The target was a PemK-like protein from Desulfitobacteriaceae, with the sequence: MHWFSLGDVFYFDVGFDDIPEESKKRPAIIMIQEGEDLFILVSTTSVPPNDPPKYFDQFKIPIFNWRRSGFSKPSWGLGFKLIHVTRQELMGSVKKEDILGKIHITDFDILLSEIEHIHDN

The starting binder was an antibody Fv, numbered sequentially along each chain: VH: QVQLVQSGAEVKKPGSSVKVSCKASGYTFTNDYISWVRQAPGQGLEYLGIISPFTGVTNYNEKFKGRVTITADKSTSTAYMELSSLRSEDTAVYYCARDEVTDDGYYYGMAVWGQGTMVTVSS VL: DVVMTQSPLSLPVTLGQPASISCRSSQSLLDFSGNNWLYWFQQRPGQSPRRLIYKASNRDSGVPDRFSGSGSGTDFTLKISRVEAEDVGVYYCMQDYVTPETFGQGTKLEIK

All structures and effects described here came from computational prediction of the interface, not from measurement.

Design 1 combined heavy-chain Y33G with light-chain T99V, and predicted binding was greatly reduced relative to the starting template. Y33 had rested against target P62 and F64, while T99 had hydrogen-bonded to target N65. The mutant could not be placed reliably on the target. Loss of the aromatic ring, the threonine hydroxyl or both may have been responsible.

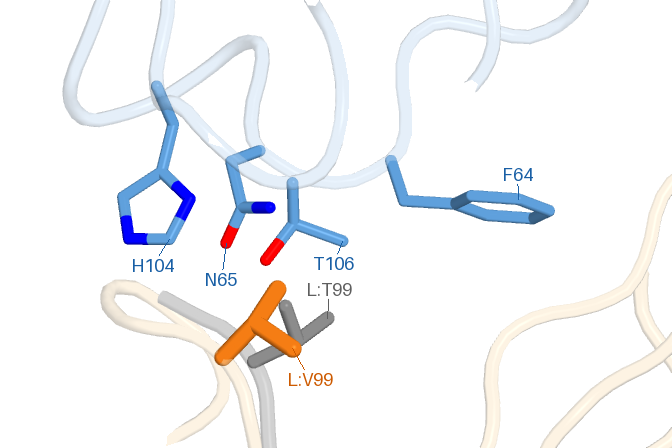
Light-chain T99V overlaid on the template pose, with the old side chain in gray, the new one in orange and target F64, N65, H104 and T106 in blue. Here and below, any dashes link polar atoms that lie close in one sampled model; the text goes by what most predictions agree on, which may be fewer bonds.

In design 2, light-chain W37R and T99E were computed to be strongly unfavorable. W37 had lain against target W66 and R67, close to where T99 engaged target N65. Both mutations put charge at previously neutral contacts, and no dependable binding mode emerged to show which mattered more.

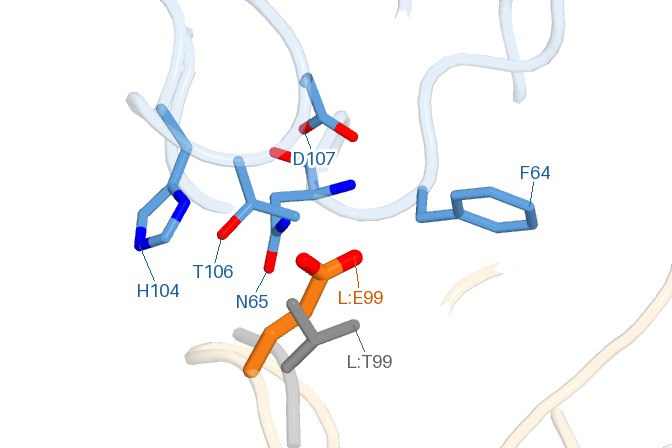
Light-chain T99E overlaid on the template pose, with target F64, N65, H104, T106 and D107.

Heavy-chain N31R was paired with light-chain W37R in design 3, and predicted affinity decreased sharply. N31 had only grazed target P49, N50 and D51, so the tryptophan was the more substantial contact to be replaced. The complex was too uncertain to locate either arginine.

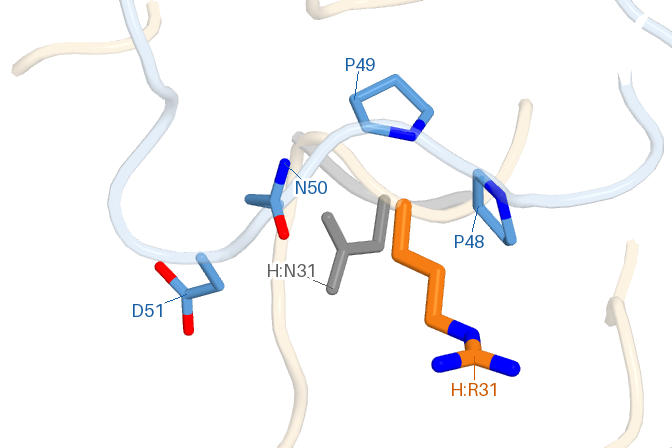
Heavy-chain N31R with target P48, P49, N50 and D51.

Design 4, carrying heavy-chain F54Q and light-chain Y97F, was expected to be a much weaker binder. F54 had contacted target P53, D57 and Q58, and Y97 had leaned on target R67 and R68. New contacts could not be assigned. Losing a ring was chemically a larger change than losing a hydroxyl, but the two effects were not separated.

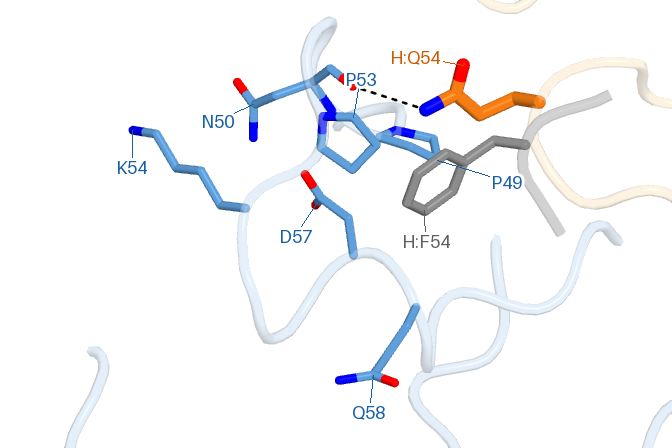
Heavy-chain F54Q with nearby target residues, including P53, D57 and Q58.

The single mutation in design 5, heavy-chain T55Y, had a large negative predicted effect. The threonine had made only glancing contact with target D57, Q58, K60 and P62, and the mutant had no well-defined placement. There may have been too little room for a tyrosine ring.

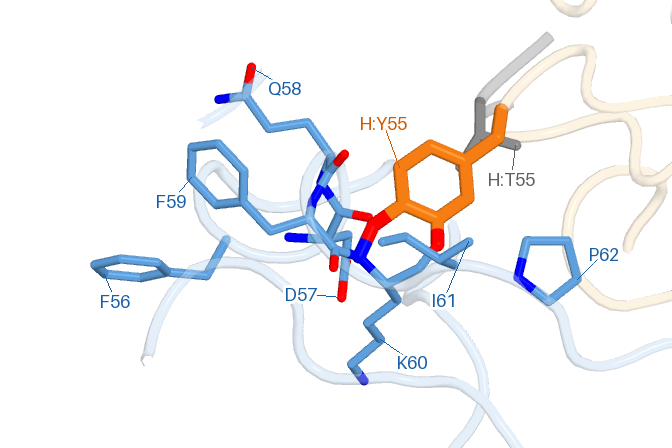
Heavy-chain T55Y with the target segment from F56 to P62.

With heavy-chain F54K alone, in design 6, predicted binding was greatly reduced. A flexible, positively charged side chain replaced the ring beside target P53, D57 and Q58, and no reliable complex resulted. Although target D57 offered an opposite charge, the cost of partly burying a lysine may have outweighed any attraction.

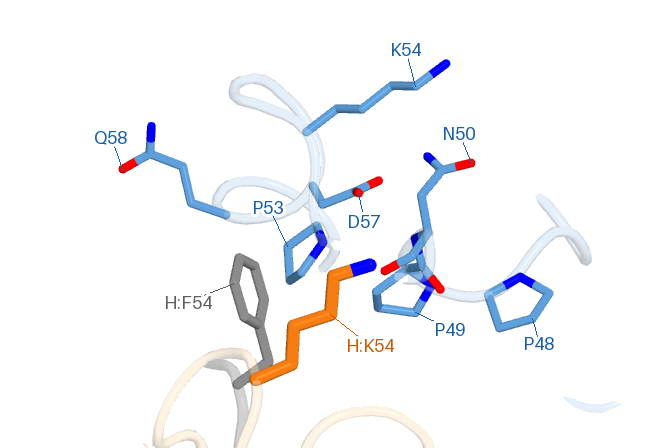
Heavy-chain F54K overlaid on the template pose, near target P53, K54, D57 and Q58.

Design 7 joined light-chain W37R to light-chain T99F and was computed to be highly unfavorable. It removed both the indole lying on target W66 and R67 and the hydroxyl beside target N65. The binding mode was unresolved, leaving the phenylalanine's own effect unknown.

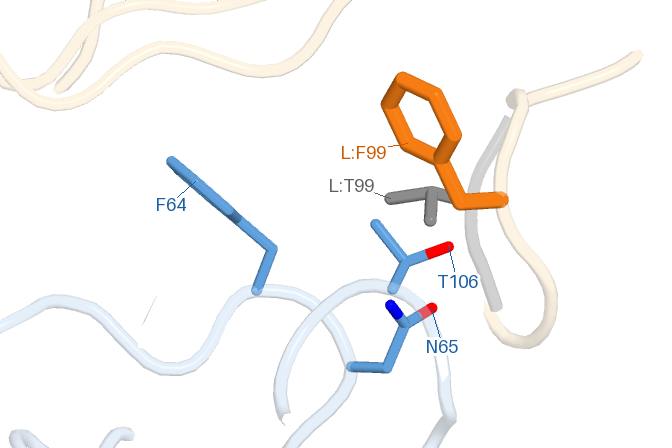
Light-chain T99F overlaid on the template pose, with target F64, N65 and T106.

Light-chain W37R stood alone in design 8, where predicted affinity decreased steeply. This mutation was thus enough to leave the binder without a credible placement, and it could have masked the effects of its partners in designs 2, 3 and 7. Arginine probably lacked the broad surface that tryptophan offered target W66 and R67, and the latter may also have repelled it.

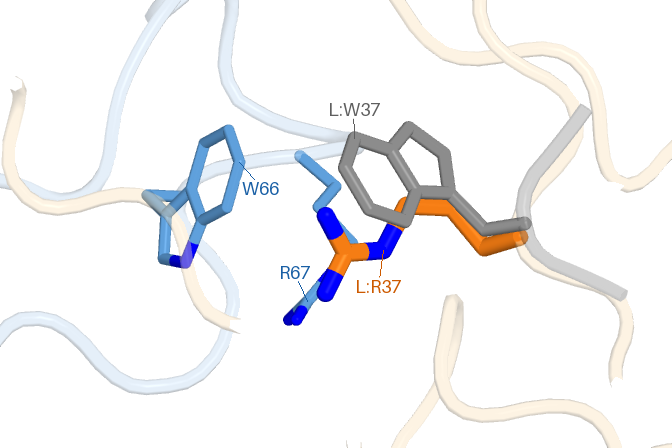
Light-chain W37R overlaid on the template pose, with target W66 and R67.

Design 9 introduced heavy-chain F54H and was expected to be a weaker binder, although the loss was smaller than with lysine. The former contacts with target P53, D57 and Q58 could not be confirmed in the uncertain complex. Keeping a ring was insufficient, perhaps because histidine was too polar for the site.

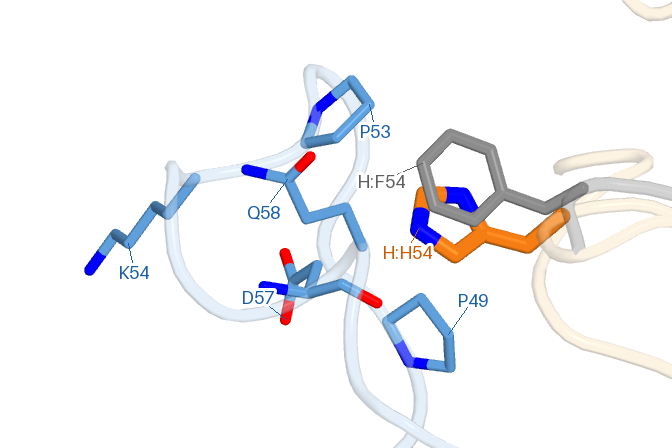
Heavy-chain F54H with target P49, P53, K54, D57 and Q58.

For heavy-chain S52D and F54W, in design 10, the predicted effect was strongly negative. S52 had just brushed target P62, and F54 had sat against target P53, D57 and Q58. No trustworthy arrangement was found. A carboxylate beside the nonpolar proline or the extra bulk of tryptophan could each have contributed.

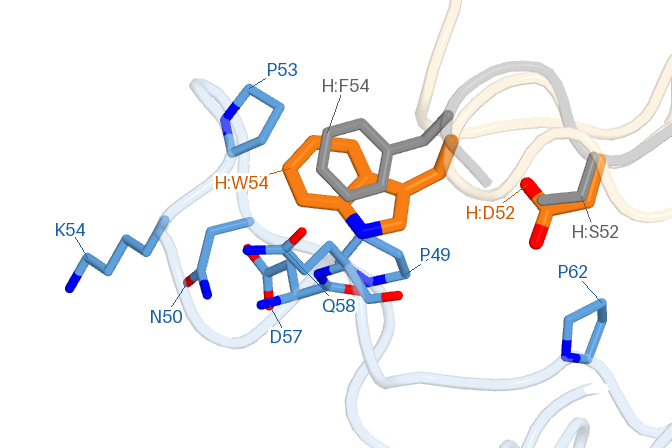
Heavy-chain S52D and F54W overlaid on the template pose, near target P53, D57, Q58 and P62.

Heavy-chain Y33L reduced predicted binding in design 11. The tyrosine had covered target P62 and F64, whereas the leucine variant could not be positioned with confidence. This suggested that hydrophobicity alone was not enough, and that a flat ring better suited the proline and phenylalanine.

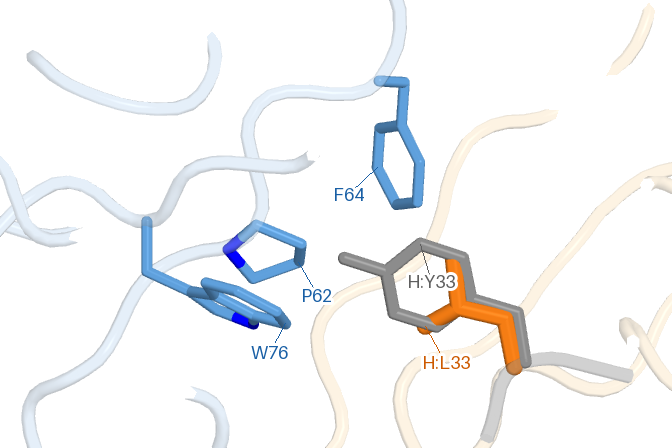
Heavy-chain Y33L with target P62, F64 and W76.

In design 12, light-chain V98T improved predicted binding. Valine had simply rested against target R68 and H104, while the similarly shaped threonine formed hydrogen bonds to target N65 and R68. Its hydroxyl probably satisfied this polar patch without adding bulk. Light-chain T99 lost one hydrogen bond to target N65 but gained contact with target T106, and heavy-chain T30 reached target P53. This design became the template.

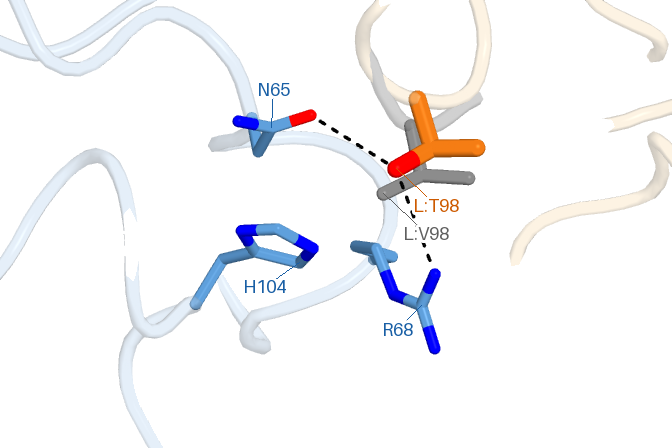
Light-chain V98T with target N65, R68 and H104.

Design 13 added heavy-chain F54A and D104S, and predicted affinity increased greatly. A54 touched target P49 in place of P53, D57 and Q58, while heavy-chain position 104 had no consistent target contact before or after. Heavy-chain S52, V101 and T102 gained contacts with target P62, P74 and P48, respectively, and heavy-chain T30 lost its contact with target P53. The smaller alanine may have let the loops settle closer, or removing the aspartate's charge may have helped CDR-H3. Neither mutation was tested alone, and both were carried into the new template.

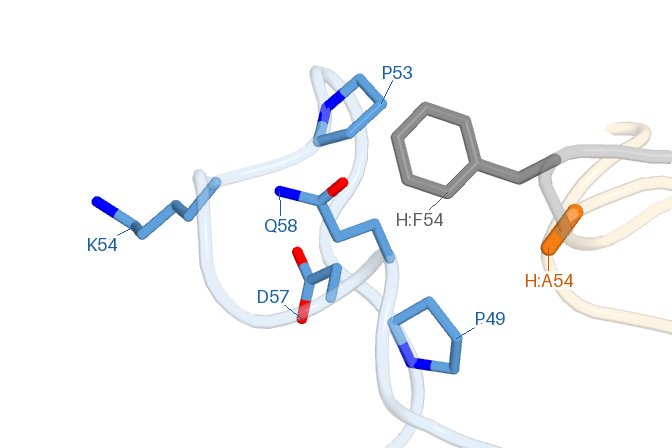
Heavy-chain F54A with target P49, P53, K54, D57 and Q58.

Heavy-chain Y33F and D99I, in design 14, left predicted binding essentially unchanged. F33 kept the contacts with target P62 and F64, suggesting that the ring mattered more than the hydroxyl. Neither residue at heavy-chain position 99 engaged the target consistently. Heavy-chain V57 gained contact with target I110, while heavy-chain Y107 lost a backbone hydrogen bond to target R67. The template was retained.

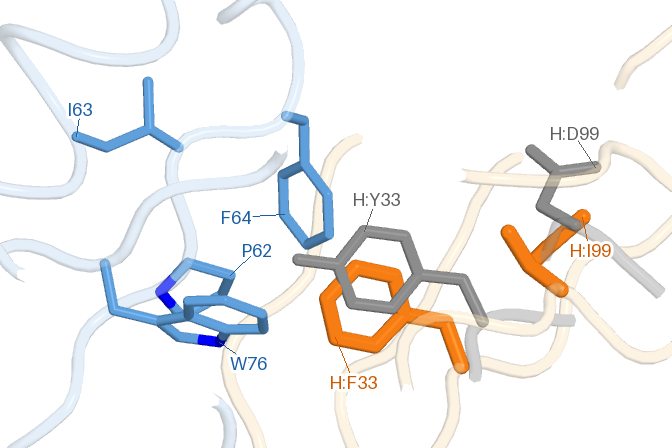
Heavy-chain Y33F and D99I with target P62, I63, F64 and W76.

When heavy-chain Y33F was combined with light-chain S33N in design 15, the predicted effect was negative. The phenylalanine again lay on target P62 and F64, and the asparagine skimmed target F71 and S72, where serine had made no lasting contact. These contacts did not explain the decline. S33N may have been responsible, or Y33F may have carried a cost that D99I had offset.

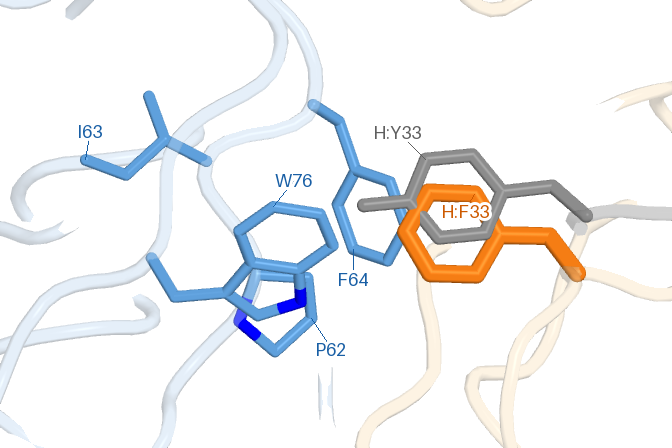
Heavy-chain Y33F with target P62, I63, F64 and W76.

Design 16, with heavy-chain Y33M and light-chain T98H, was expected to be a far weaker binder. The antibody adopted a different pose, in which M33 met target F56 instead of P62 and F64. In the template, T98 had hydrogen-bonded to target N65, R68 and also H104, but H98 found no stable partner. Either substitution could have caused the shift.

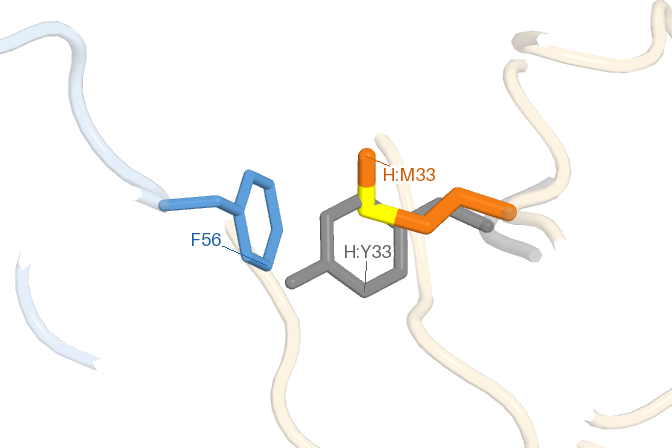
Heavy-chain Y33M with target F56, with the template binder overlaid on the new pose.

Heavy-chain Y107V and light-chain T98K, in design 17, were computed to be very unfavorable. Y107 had spanned target W66, K73 and P74 and made a backbone hydrogen bond to target R67, while T98 had bonded to target N65, R68 and H104. The mutant's orientation was uncertain. Valine was plausibly too small and lysine too long, though their effects were not isolated.

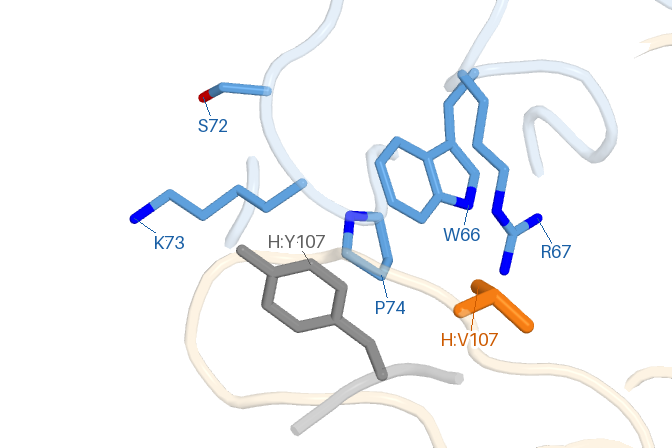
Heavy-chain Y107V overlaid on the template pose, with target W66, R67, S72, K73 and P74.

The best overall was design 13, containing heavy-chain F54A and D104S and light-chain V98T. Its predicted binding was greatly improved over the starting antibody, and its interface was modelled with moderate confidence. Its sequence was: VH: QVQLVQSGAEVKKPGSSVKVSCKASGYTFTNDYISWVRQAPGQGLEYLGIISPATGVTNYNEKFKGRVTITADKSTSTAYMELSSLRSEDTAVYYCARDEVTDSGYYYGMAVWGQGTMVTVSS VL: DVVMTQSPLSLPVTLGQPASISCRSSQSLLDFSGNNWLYWFQQRPGQSPRRLIYKASNRDSGVPDRFSGSGSGTDFTLKISRVEAEDVGVYYCMQDYTTPETFGQGTKLEIK

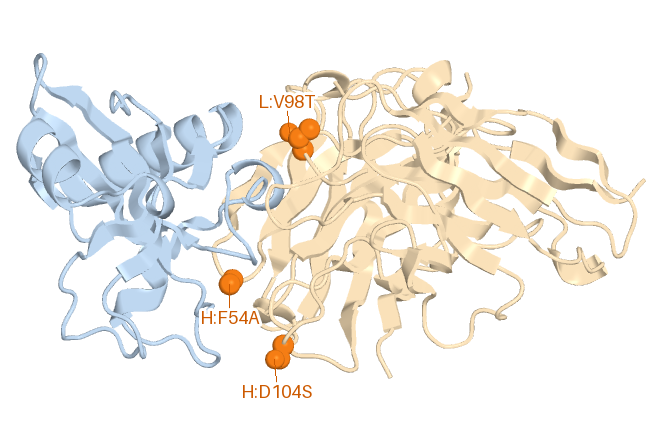
The whole final complex, with the target in pale blue, the binder in pale orange and side chains that differ from the start as orange spheres.

Overall, the predictions favored an aromatic ring at heavy-chain position 33 against target P62 and F64, a patch also contacted by heavy-chain I50, S52, T55, V57 and N59. Around target W66, R67 and R68, the favored binder kept the aromatic heavy-chain Y107 and light-chain W37 and Y97, with a salt bridge from light-chain D96 to target R67. The polar patch of target N65, R68 and H104 was best served by a small hydrogen-bonding threonine at light-chain position 98, beside light-chain T99. Small side chains at heavy-chain positions 54 and 104 were favored as a pair.

The predictions disfavored arginine at light-chain position 37 and, in the heavy chain, lysine or histidine at 54, a bulky tyrosine at 55 and leucine in place of the ring at 33. Larger residues at light-chain position 98 and replacements of light-chain T99 or heavy-chain Y107 also accompanied predicted losses, but were examined only alongside other mutations.